Side-chain changes in a minibinder against SepF

The target is the cell division protein SepF from Actinomycetes, possibly a single domain of it: MIKTLRPRSYDEAIDIGHYFCEGFAVVLDLTGLAPDDALSFVDFASGLVIGREGAMERVTPGVFVLHPHPGRAPTGTARPAITSA

Its site is mostly helical, combining hydrophobic side chains and glycines with several charged residues. The starting design is an 83-residue minibinder that faces it with helices 1 and 3: MSEYKKNVAKTLGPEFEKFVKIVLKLAEEVNASKEDVEKLHRLAREQRKAVEDVQNEDEAAFHKIFNIFGEAARVYHKLMKLR

Computed backbone of the complex, before any changes:
Amino acid sequence: MIKTLRPRSYDEAIDIGHYFCEGFAVVLDLTGLAPDDALSFVDFASGLVIGREGAMERVTPGVFVLHPHPGRAPTGTARPAITSA
Amino acid sequence: MSEYKKNVAKTLGPEFEKFVKIVLKLAEEVNASKEDVEKLHRLAREQRKAVEDVQNEDEAAFHKIFNIFGEAARVYHKLMKLR
Repeated sequence: MIKTLRPRSYDEAIDIGHYFCEGFAVVLDLTGLAPDDALSFVDFASGLVIGREGAMERVTPGVFVLHPHPGRAPTGTARPAITSA
Repeated sequence: MSEYKKNVAKTLGPEFEKFVKIVLKLAEEVNASKEDVEKLHRLAREQRKAVEDVQNEDEAAFHKIFNIFGEAARVYHKLMKLR
């Protein structure tokens, strides 16, 4: 199950928490936000992902995928953090 | 205040506790400063209160939940640089 979210304000952070904790993979498109707001969303999302032992990947600048559990993901996406992208 | 916001806040409380436990473990691994460890414990207490405040119809407290996640994540990223 995948949910795409394109938040335009803080009020939409609640949806990230809702869908990710429901077990969705979340595509998070932050390209509509000012840089400081986008960073705040990245920080929030990263904390949520780390707490559930998920994975967070950047697809392009400002667009992320939040994976609910990396241990069952294909090996090509859950590699050790030897290199950063 | 919507029941949706209250329900998500109730879920995020335990999720933040899980996150903080991971950051505290990392803090031990890298011998983090006393100040950073104390900050993590303070953030855990403040988040519990913010979650409770949302249940008590304080709509502004949801913004606190979001911000406290961010503060703890910034401590996490700082500590990851020490690994």

All structures and binding outcomes here are computed predictions, and none comes from an assay. Each variant makes one change to the reference, the best binder so far.

Problem. Binder I68, in helix 3, has no steady target contact. True or false: I68A is predicted to bind less well than the starting design.

Solution. True. A68 also makes no steady contact, so the contacts do not explain the loss.

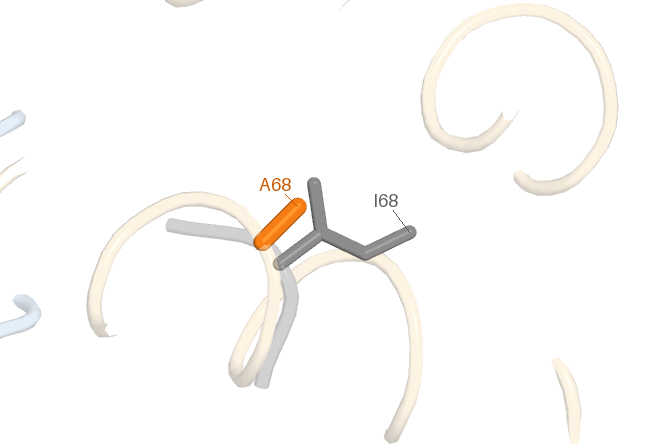
I68A, with the old side chain gray and the new one orange; target residues, otherwise blue, are too distant to be drawn. Each close-up shows one of several predicted models, with close polar atoms joined by dashes; the text follows the consensus of the predictions, so the two can differ.

Problem. Binder F69, in helix 3, lies against target F44, G47 and L48. Is F69Q predicted to strengthen or weaken binding?

Solution. It is predicted to weaken it. Q69 keeps F44 and G47 but loses L48, and its polar amide probably suits this hydrophobic patch poorly.

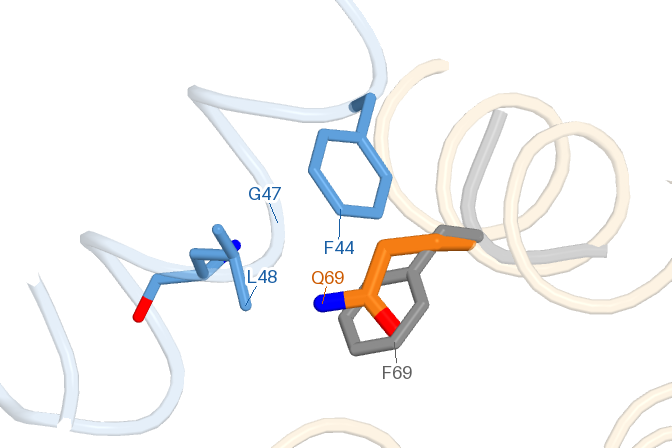
F69Q beside target F44, G47 and L48.

Problem. Can F69K, which replaces the same ring with lysine, be regarded as beneficial for engaging the target?

Solution. No, it is predicted to be highly detrimental. No reliable bound arrangement emerges, perhaps because burying a charge in that patch is costly.

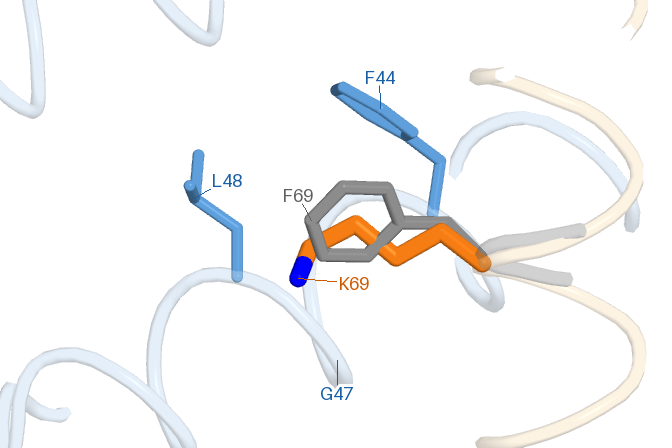
F69K beside target F44, G47 and L48.

Problem. Binder F62, in helix 3, rests on target I14. True or false: F62L lowers predicted binding.

Solution. False; predicted binding improves, and F62L enters the reference. L62 only grazes target Y10 and I14, and binder Y4 loses its contact with I14. The smaller side chain may fit more easily, though the contacts show no clear gain.

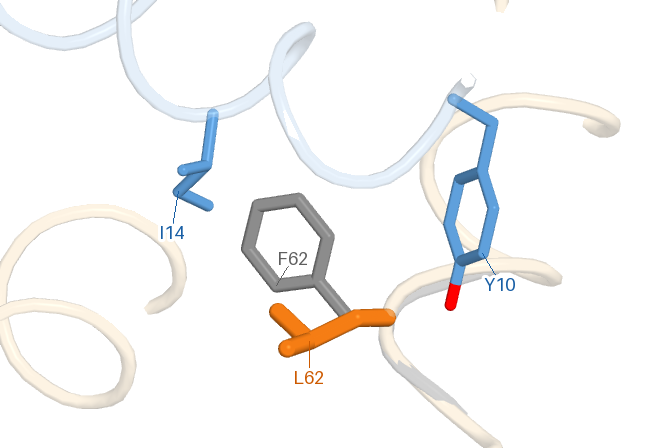
F62L beside target Y10 and I14.

Problem. Binder A60, in helix 3, just brushes target Y10. Is A60R expected to strengthen or weaken binding?

Solution. Neither; predicted binding stays about the same, and the reference keeps A60. R60 finds no steady partner and probably faces solvent.

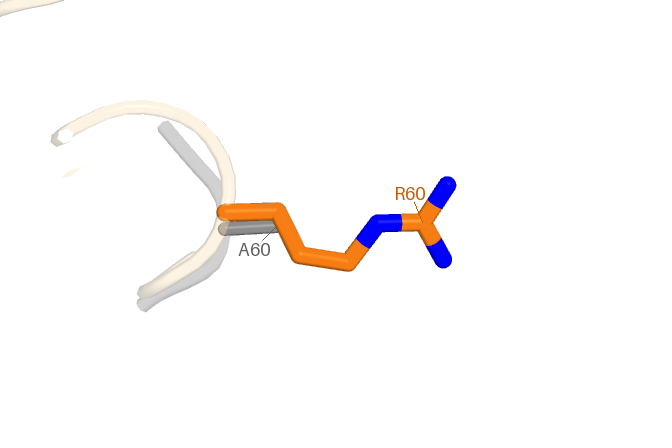
A60R, with no target residue near enough to draw.

Problem. Binder I68 still lacks steady target contact. With F62L in place, can I68A be regarded as beneficial?

Solution. Yes, predicted binding improves, and I68A joins the reference. A68 makes no steady contact itself, but binder Y4 regains target I14, binder F19 reaches target G51, and binder H63 hydrogen-bonds to target D11, while binder A73 loses target D43. Since this change hurt alongside F62, its effect seems to depend on how the surrounding helices settle.

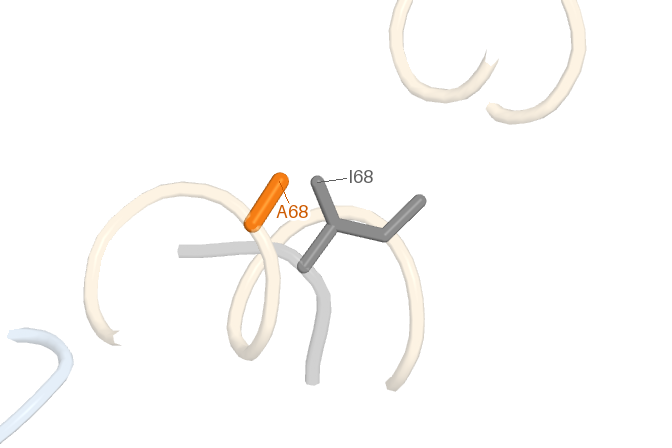
I68A in the F62L background, with no target residue near enough to draw.

Problem. Binder F66, in helix 3, nestles among target Y10, A13, I14 and F44. True or false: F66L is predicted to bind less well than the reference.

Solution. True. L66 keeps three of those partners but loses I14, suggesting that leucine is too small to span the patch. A new salt bridge from binder K5 to target D11 apparently cannot offset this and other lost contacts.

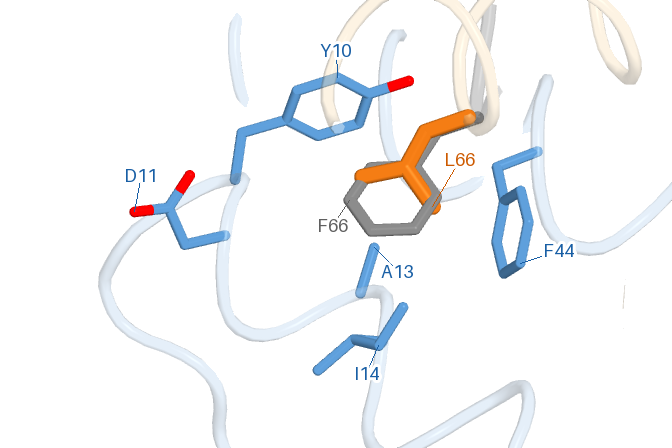
F66L among target Y10, D11, A13, I14 and F44.

Problem. Is F66R, at that same hydrophobic patch, predicted to strengthen or weaken binding?

Solution. It is predicted to weaken it greatly. R66 forms a salt bridge with target D11 and a backbone hydrogen bond with target Y10, but loses target F44, while binder H63 loses both Y10 and D11. Arginine may displace a useful neighbor while covering the patch poorly.

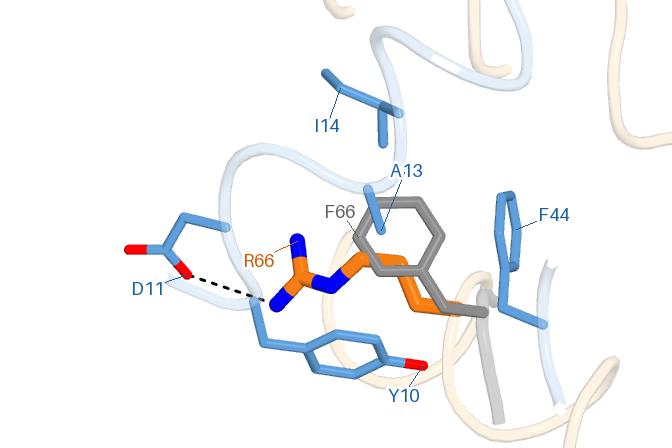
F66R among target Y10, D11, A13, I14 and F44.

Problem. Binder K5, in helix 1, lightly touches target I14. Can K5L be regarded as beneficial?

Solution. No, predicted binding falls sharply. L5 and binder L62 settle against I14, but binder Y4 and F66 lose it, and the bond from binder H63 to target D11 disappears. Added packing here may disturb the neighbors.

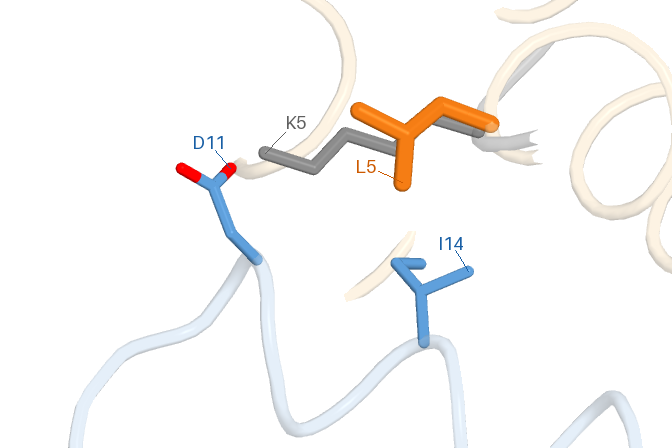
K5L beside target D11 and I14.

Problem. Binder Y76, in helix 3, leans on target I50. True or false: Y76V reduces predicted binding.

Solution. True, and by a wide margin. V76 still touches I50, but binder H77 loses its hydrogen bond to target S46. The broad ring probably covers I50 and positions this end of the helix better than valine can.

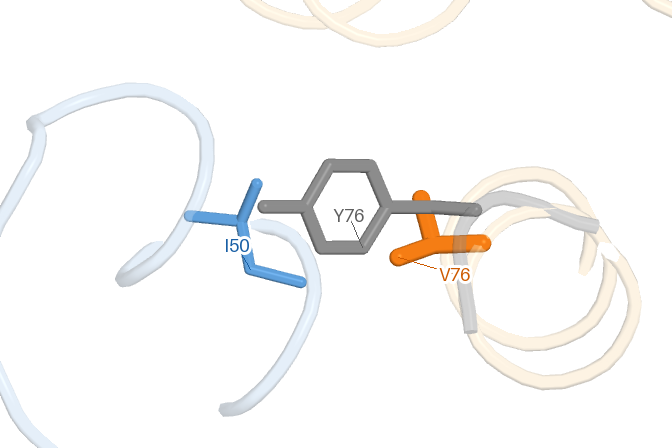
Y76V beside target I50.

Problem. Binder F69 still covers target F44, G47 and L48. With F62L and I68A present, is F69Q predicted to strengthen or weaken binding?

Solution. Predicted binding is much weaker. Q69 hydrogen-bonds to the backbone of G47 but again loses L48. One polar bond seems a poor exchange for a flat ring lying over glycine and its hydrophobic neighbors.

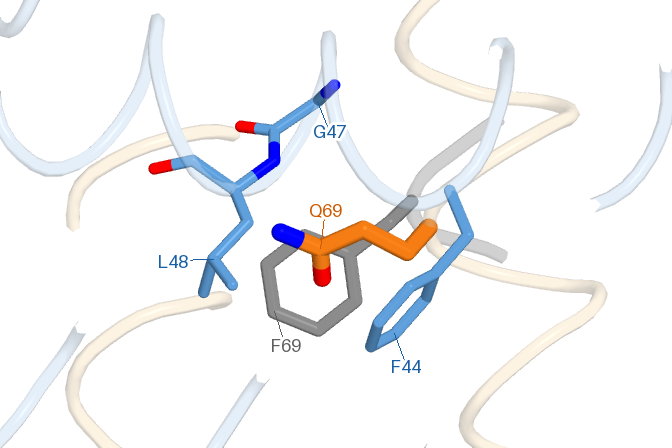
F69Q in the F62L and I68A background, beside target F44, G47 and L48.

Problem. Binder H77, in helix 3, hydrogen-bonds to target S46. Can H77K be regarded as beneficial?

Solution. No, it is predicted to be inconsequential, and H77 stays. K77 forms a salt bridge with target D43 instead, plausibly an even trade of polar contacts.

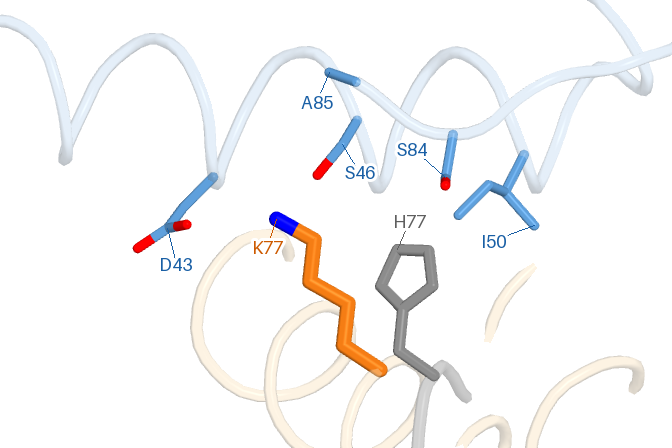
H77K near target D43, S46 and I50.

Problem. Binder R74, in helix 3, forms a salt bridge with target D43. True or false: R74V is expected to bind less well than the reference.

Solution. True. V74 scarcely reaches D43, and losing the charge pair is the likely cost.

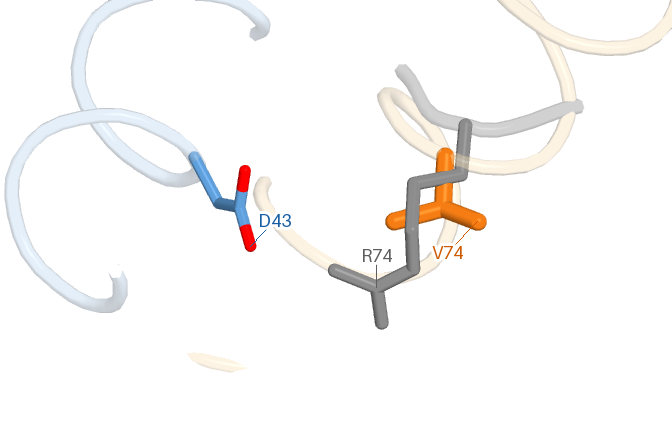
R74V beside target D43.

Problem. Binder K5 only skims target I14. Is the charge reversal K5E predicted to strengthen or weaken binding?

Solution. Neither; predicted binding is about level, and K5 stays. E5 skims I14 too, suggesting that the sign of the charge matters little here.

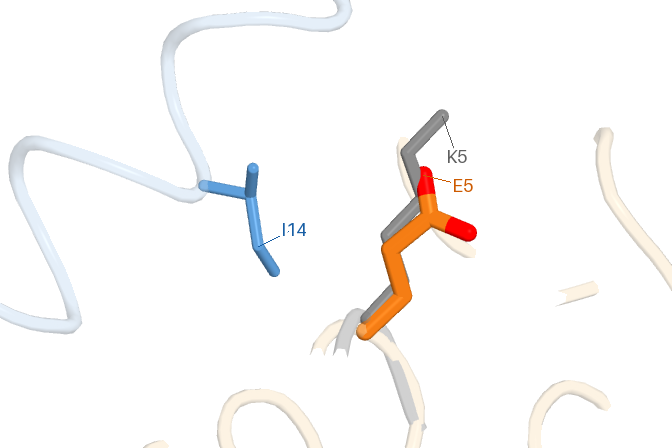
K5E beside target I14.

Problem. Binder N67, in helix 3, hydrogen-bonds to target Y10. Can N67L be regarded as beneficial?

Solution. No, it is predicted to be detrimental. L67 has no steady target contact, and binder H63 loses its bond to target D11. Leucine is similar in size, so the missing amide probably matters.

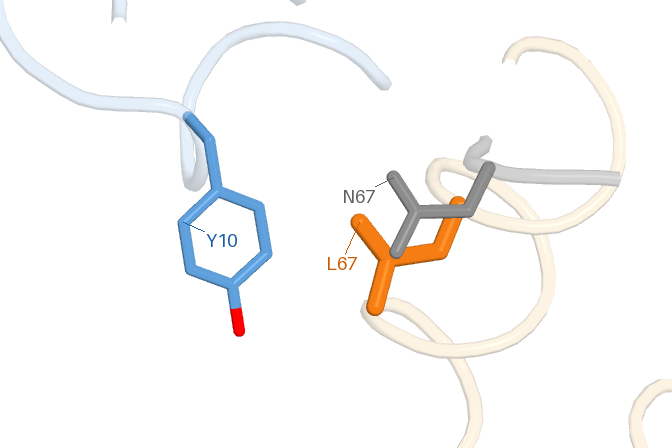
N67L beside target Y10.

Problem. K5Y puts a ring where the binder's lysine brushes target I14. True or false: predicted binding drops.

Solution. True, it drops steeply. Like leucine, Y5 presses against I14 while binder Y4 loses it. Y4 also lost that contact with the favorable F62L, so the likelier cause is a wider disturbance from hydrophobic bulk at position 5.

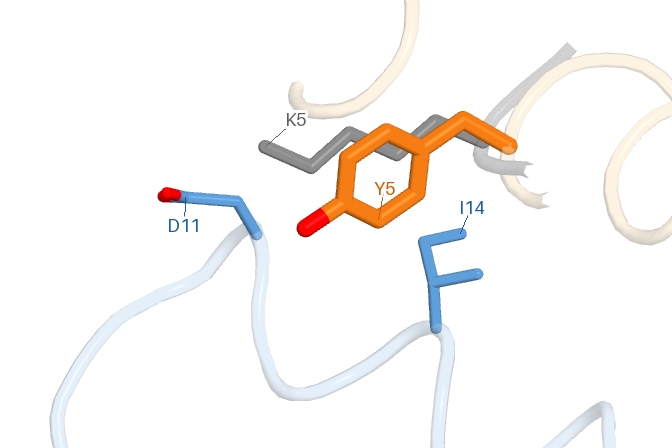
K5Y beside target D11 and I14.

Problem. N67I replaces the binder amide that bonds to target Y10. Is it predicted to strengthen or weaken binding?

Solution. It is predicted to weaken it severely. I67 makes no steady contact, and binder H63 again loses target D11. Isoleucine branches close to the backbone, which may explain why it fares worse than leucine in this helix.

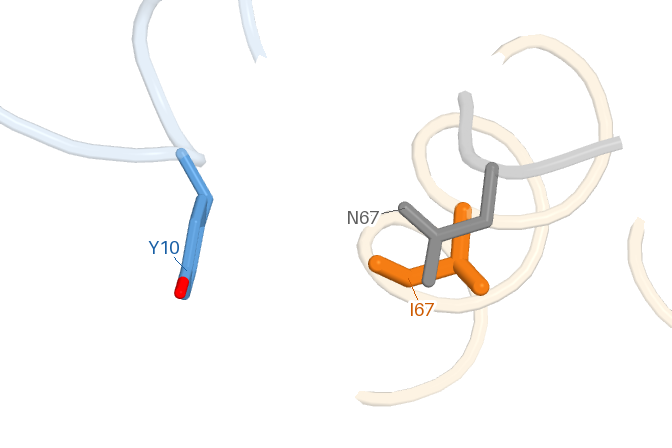
N67I beside target Y10.

Problem. Binder F19, in helix 1, lies across target G47, I50 and G51. Can F19V be regarded as beneficial?

Solution. Yes, predicted binding improves, and F19V is carried forward. V19 keeps only G51, but binder K18 gains target G51 and binder I22 gains target E53. Binder E15 stops packing against target R52, though their salt bridge remains. A smaller side chain may let helix 1 settle closer.

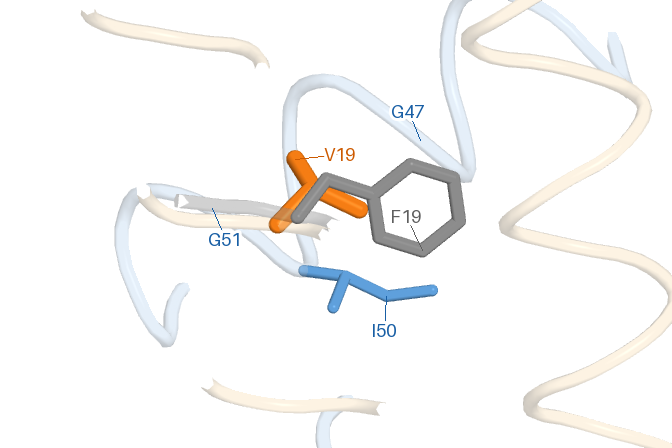
F19V beside target G47, I50 and G51.

The best design overall carries F19V, F62L and I68A, has a confidently modelled interface, and is predicted to bind far better than the start: MSEYKKNVAKTLGPEFEKVVKIVLKLAEEVNASKEDVEKLHRLAREQRKAVEDVQNEDEAALHKIFNAFGEAARVYHKLMKLR

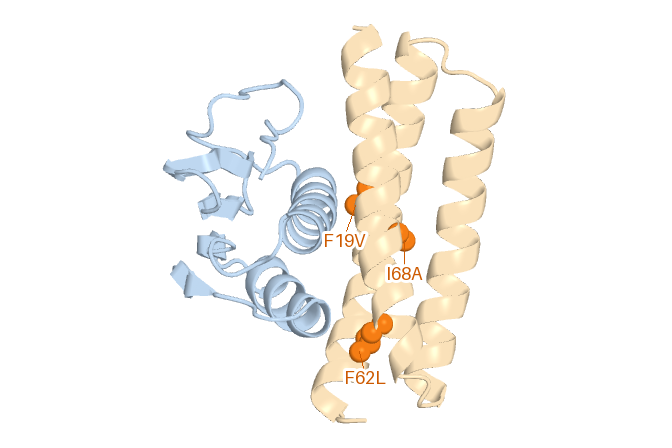
The final complex, with the target pale blue, the binder pale orange, and the side chains changed by F19V, F62L and I68A as orange spheres.

Against this target, the predictions favor three aromatic anchors on binder helix 3: F66 among target Y10, A13, I14 and F44, F69 over target F44, G47 and L48, and Y76 on target I50. They also favor polar partners nearby, with binder N67 bonding to target Y10, binder R74 pairing with target D43 and, on indirect evidence, binder H63 bonding to target D11.

Smaller hydrophobic side chains are preferred at binder positions 19 and 62, as is alanine at 68 once L62 is present. Position 5 accepts lysine or glutamate, 60 tolerates arginine, and 77 tolerates lysine. The predictions argue against leucine or tyrosine at 5, aliphatic replacements at 67 and 74, and trading the aromatic anchors for smaller, polar or charged side chains.